The target was a histidine kinase from Rhodobacterales, or possibly a single domain of one.

Target sequence: MVDDIRRTEMKTYQARRSADRRARGLIPRTVWIRSEDEEAFRQAVARFADHARLLEAVTGGVHLPAIEITEIIRRHALPYDPEDFIFLSRVAEAIALHPLESTRIERRARAIIDRYALPATWEDLQ

Its binding site centred on an exposed strand between two helical regions, one rich in arginine and the other offering a hydrophobic face. The binder was a 65-residue miniprotein.

Starting binder: PPPPGYKKVVLWFPASLSAAEEKLYAELLSFGVEVDDEDEGAELEEVDEDADADAAGVVVVIELA

The binder's first strand paired with the target's strand from I27 to I33, while its first helix and third strand covered target F41, V45 and F48. All structures and effects on binding described here were computed, and none was measured. Each mutant was built from the incumbent, the best design up to that point, and compared with it. Changes always refer to the binder.

L28->K + E49->F was expected to reduce affinity. L28, in the binder's first helix, had nestled against target F41, A44, V45 and F48, whereas lysine only grazed A44. On the second strand, phenylalanine reached target V45 and A49 but gave up the glutamate's salt bridges to target R17 and R21. Either the charge at a hydrophobic position or the lost ion pairs could have been responsible.

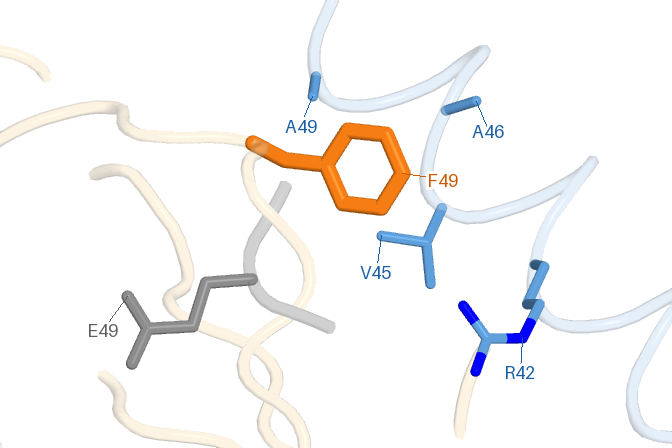
E49->F near target R42, V45, A46 and A49, with the old binder overlaid on the new pose, the old side chain gray, the new one orange and target residues blue. In every panel, a dashed line is a polar contact in that particular model; a bond that most other predictions lack is treated as absent in the text.

K7->I + A53->F left predicted affinity about the same. In the first strand, isoleucine kept the backbone hydrogen bond to target I33 and added side-chain contact there, but lost the salt bridge to target E38. In the second helix, phenylalanine rested on target V45 and A49, which alanine had scarcely reached. Gains and losses may have cancelled, and the incumbent stayed.

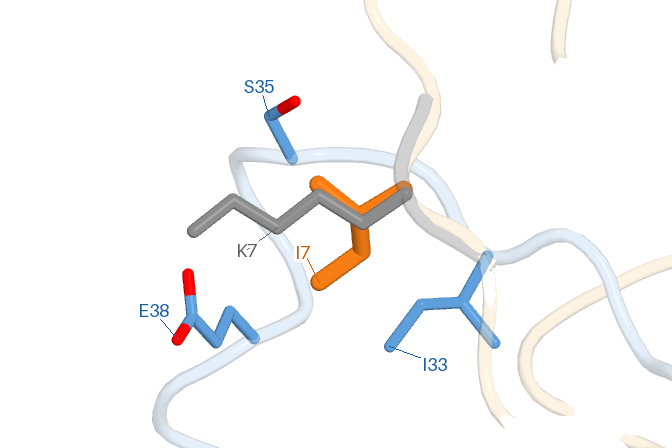
K7->I beside target I33, S35 and E38.

With D37->Y, the modelled interaction was essentially unchanged. This loop aspartate had hydrogen-bonded to target T30, and tyrosine found no lasting partner. The bond therefore seemed dispensable, though the ring offered no reason to keep the change.

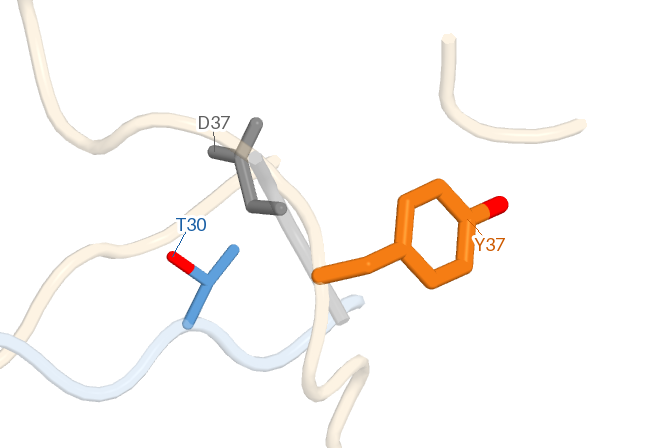
D37->Y near target T30.

The modelled interaction got weaker with V9->L + F31->M. Leucine preserved the first strand's backbone bond to target V31 and still met target I33 and F41, but lost side-chain contact with V31. In the first helix, methionine retained target A40 and F41 while losing A44. A flexible chain may have covered this surface less well than a flat ring, though the two changes could not be separated here.

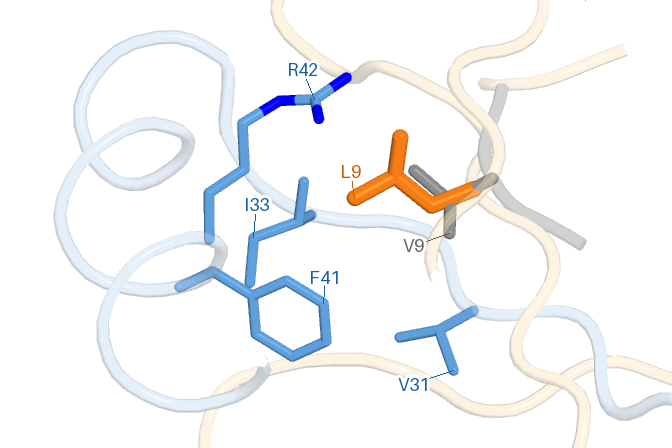
V9->L among target V31, I33, F41 and R42.

V9->L + V58->I made no appreciable difference to predicted affinity and was not kept. Leucine behaved as before, while the loop residue at 58 shifted from target A49 to F48. Since V9->L was tolerated in this pairing, F31->M became the likelier cause of the previous loss, unless I58 was compensating.

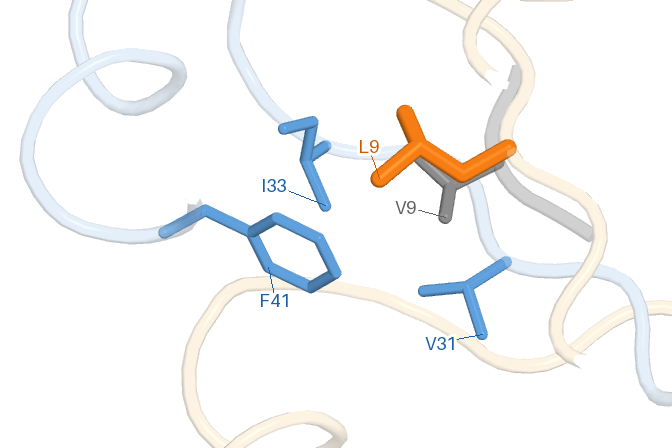
V9->L against target V31, I33 and F41.

E40->V was expected to enhance affinity. The loop glutamate had formed a salt bridge with target R22 and touched target P28, and valine kept only the P28 contact. Elsewhere, binder V58 gained contact with target F48. An exposed salt bridge can be worth little once the cost of displacing water is paid, so a compact nonpolar group may have suited the neighbouring proline better. This mutant became the incumbent.

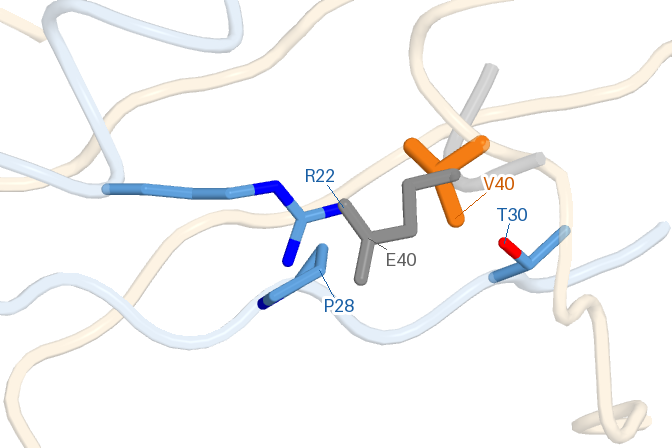
E40->V beside target R22, P28 and T30.

L24->F weakened the modelled interaction. Leucine in the first helix had leaned on target F48, and phenylalanine reached both F48 and V45. The added contact did not explain the loss, although the larger ring may have fitted awkwardly between the helices.

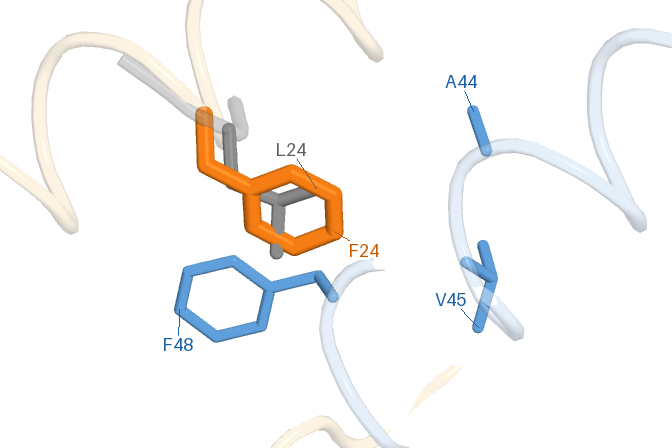
L24->F facing target A44, V45 and F48.

Predicted affinity also fell with V59->A. Both residues touched target R21 from the third strand, so no partner was lost at this position. Alanine buries less surface and favours strands less than valine does, and either property could have mattered.

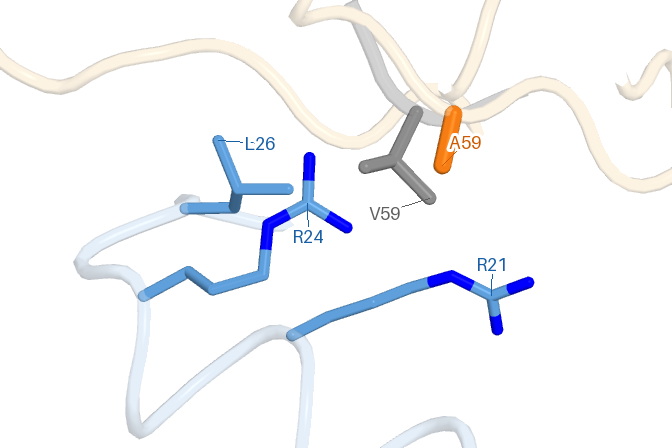
V59->A near target R21, R24 and L26.

V47->T + D50->A, both in the second strand, was expected to reduce affinity. V47 had only brushed target Q14, and threonine lay against target R42 instead. Alanine lost the aspartate's contact with target V45. The strand's salt bridges were also reshuffled: binder D48 lost target R42 and binder E49 lost target R17, while binder E46 picked up target R17 and R21. The pair may have shifted the strand into a less favourable position.

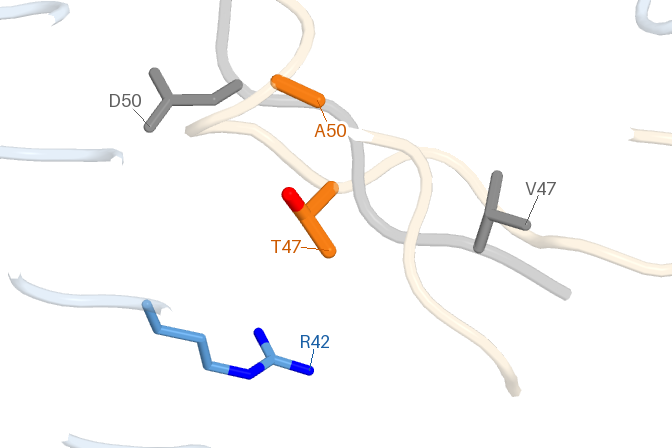
V47->T + D50->A near target R42, with the old binder overlaid on the new pose.

For E21->I + E45->R, the modelled interaction got weaker. E21 in the first helix had rested against target F48, which isoleucine hardly reached. The loop residue E45 had formed a salt bridge with target R7, whereas arginine made no stable contact. Repulsion from target R7 and K11 was a plausible cause, alongside the loss at position 21.

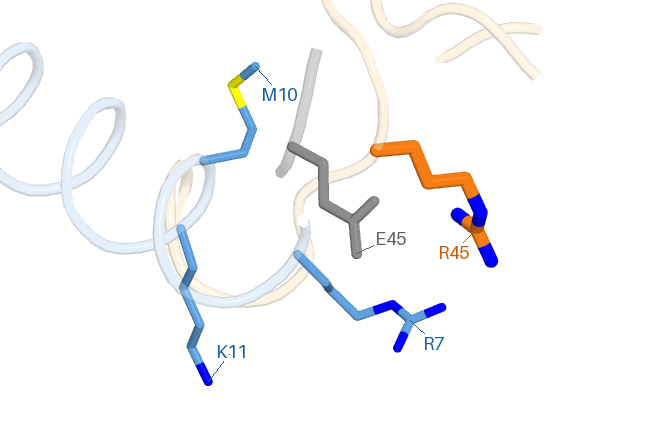
E45->R near target R7, M10 and K11.

D50->Q lowered predicted affinity. Glutamine touched target V45 just as aspartate had, so the direct contacts gave no explanation. Both replacements tried at this second-strand position removed a negative charge, which may have been useful near target R42.

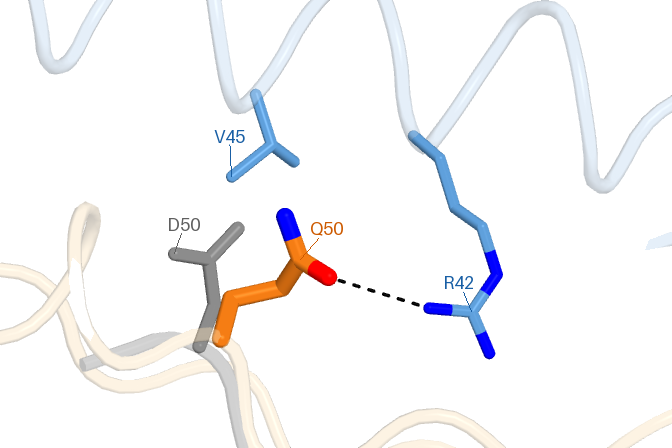
D50->Q beside target R42 and V45.

F13->W + E27->A was expected to reduce affinity as well. Tryptophan maintained the first strand's backbone bond to target I27 but gained no partner for its larger ring. Alanine removed the salt bridge from the first helix to target R47. That was the more visible loss, although a cost from the bulkier tryptophan could not be excluded.

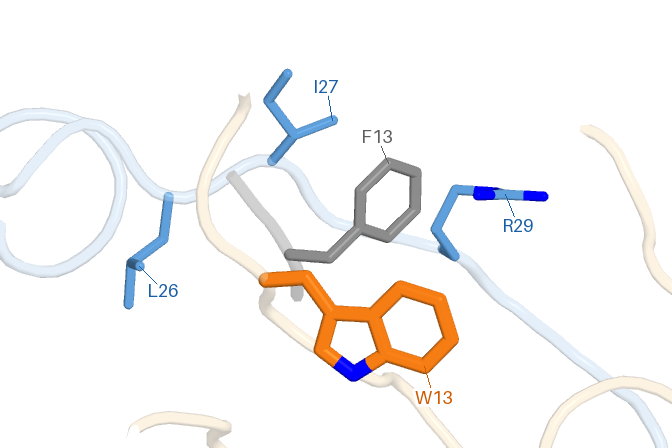
F13->W alongside target L26, I27 and R29.

The modelled interaction got stronger with E34->D + E45->I. The shorter aspartate kept its loop's salt bridge to target R29. Isoleucine gave up the salt bridge to target R7 but lay across R7, M10 and K11. Arginine and lysine have long hydrocarbon stems, which together with methionine can form a nonpolar patch on a charged helix. Covering that patch was a plausible source of the gain, though neither change was tested alone. Both joined V40 in the new incumbent.

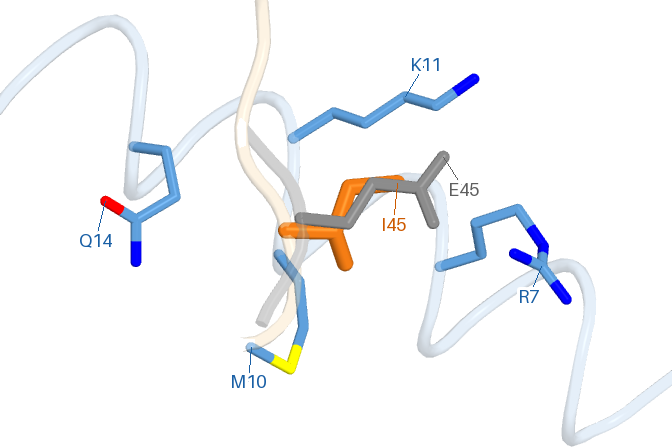
E45->I against target R7, M10, K11 and Q14.

E27->H + I62->V was expected to reduce affinity sharply. Histidine lost the first helix's salt bridge to target R47 and only skimmed target A44. In the third strand, I62 had sat against target F41 and R42, but the shorter valine lost F41 and made only glancing contact with target E38 and R42. The combination probably undermined both an ion pair and the hydrophobic centre of the interface.

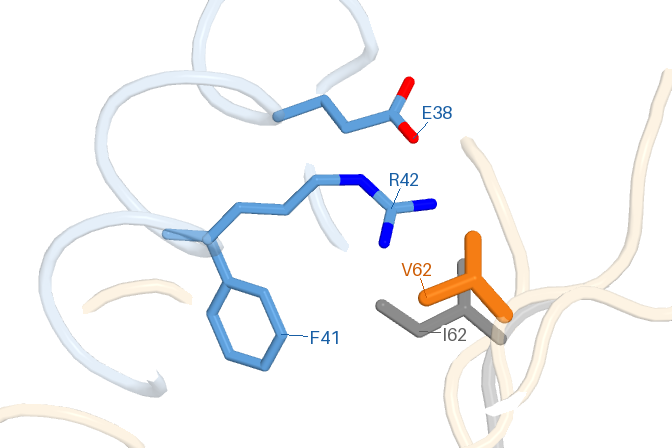
I62->V near target E38, F41 and R42.

K7->A + L11->I made the modelled interaction weaker. Both first-strand positions kept their backbone bonds, and I11 gained contact with target F41. Alanine, however, lost all contact with target E38, including the salt bridge. Because the earlier mutant with isoleucine at 7 had held level without that bridge, side-chain bulk may have mattered more than charge, although I11 could also have been at fault.

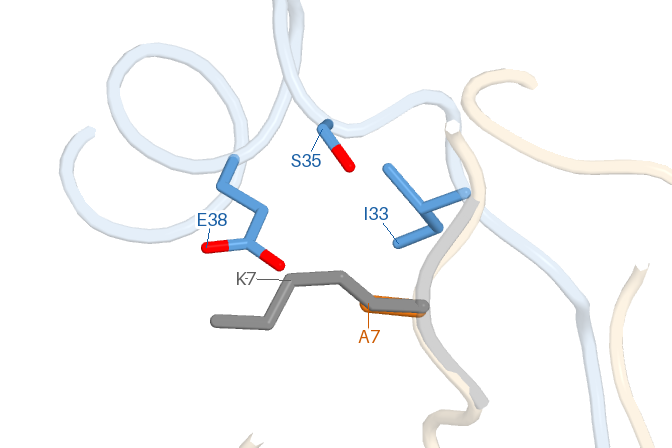
K7->A beside target I33, S35 and E38.

A large drop in predicted affinity followed F13->P + I45->E. Proline has no amide hydrogen to donate, and the first strand lost its backbone bond to target I27. Glutamate restored the salt bridge to target R7 but abandoned target M10 and K11. As earlier incumbents had carried E45, the size of the drop suggested that broken strand pairing added to the cost of reverting.

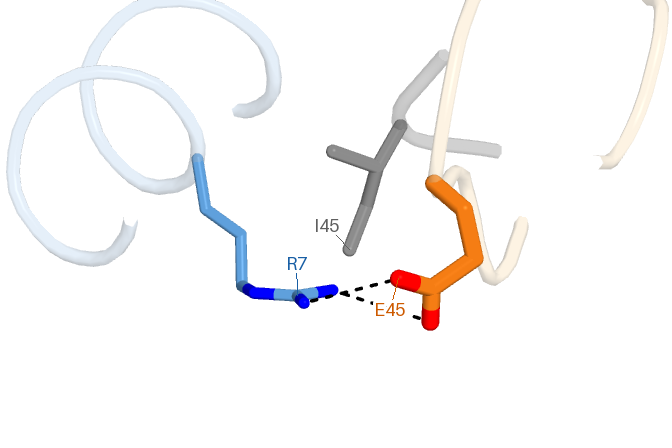
I45->E near target R7, with the old binder overlaid on the new pose.

With E43->Y + A53->L, the modelled interaction became much weaker. In the incumbent, the loop residue E43 had formed a salt bridge with target K11. Tyrosine made no persistent contact, and nearby binder I45 lost target M10. Leucine in the second helix reached target V45 and A49, much as phenylalanine had in a mutant that held level. This pointed tentatively to the loosened loop as the main cause.

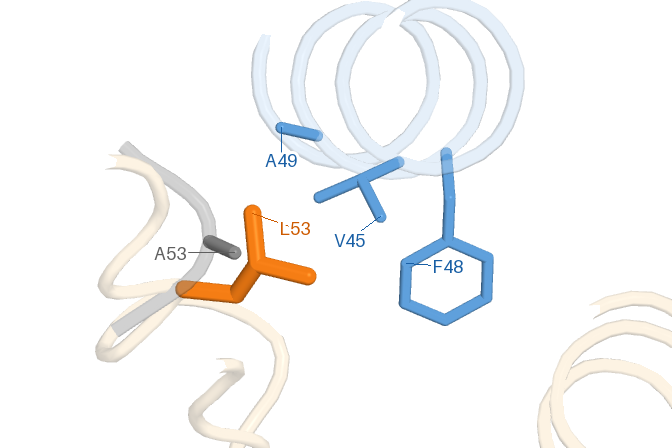
A53->L facing target V45, F48 and A49.

The best design overall carried E34->D + E40->V + E45->I. It had a confidently modelled interface and was expected to bind more tightly than the starting binder.

Best binder: PPPPGYKKVVLWFPASLSAAEEKLYAELLSFGVDVDDEDVGAELIEVDEDADADAAGVVVVIELA

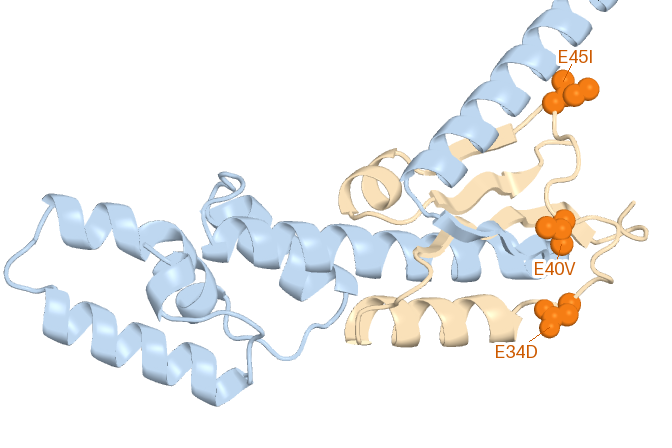
The whole final complex, with the target pale blue, the binder pale orange and side chains that differ from the start as orange spheres.

For this target, the predictions favoured unbroken backbone pairing from binder positions 7, 9, 11 and 13 to target I33, V31, R29 and I27. Beside that strand, they favoured well-fitted hydrophobic side chains over target F41, V45 and F48, supplied by binder L24, L28, F31 and I62, with binder V59 against target R21. In the loops, they preferred valine at 40 and, paired with D34, isoleucine at 45 against target R7, M10 and K11.

Around this core, the favoured design kept acids facing the target's basic residues: binder E27 with R47, D34 with R29, E43 with K11 and E49 with R17 and R21. It also retained binder D50. Much of this evidence came from paired changes, so individual contributions remained uncertain. The predictions argued against proline in the pairing strand, positive charge at binder 28 or 45, smaller side chains at 7, 59 or 62, and an aromatic ring at 24. Added bulk at 37 or 53 showed no predicted benefit.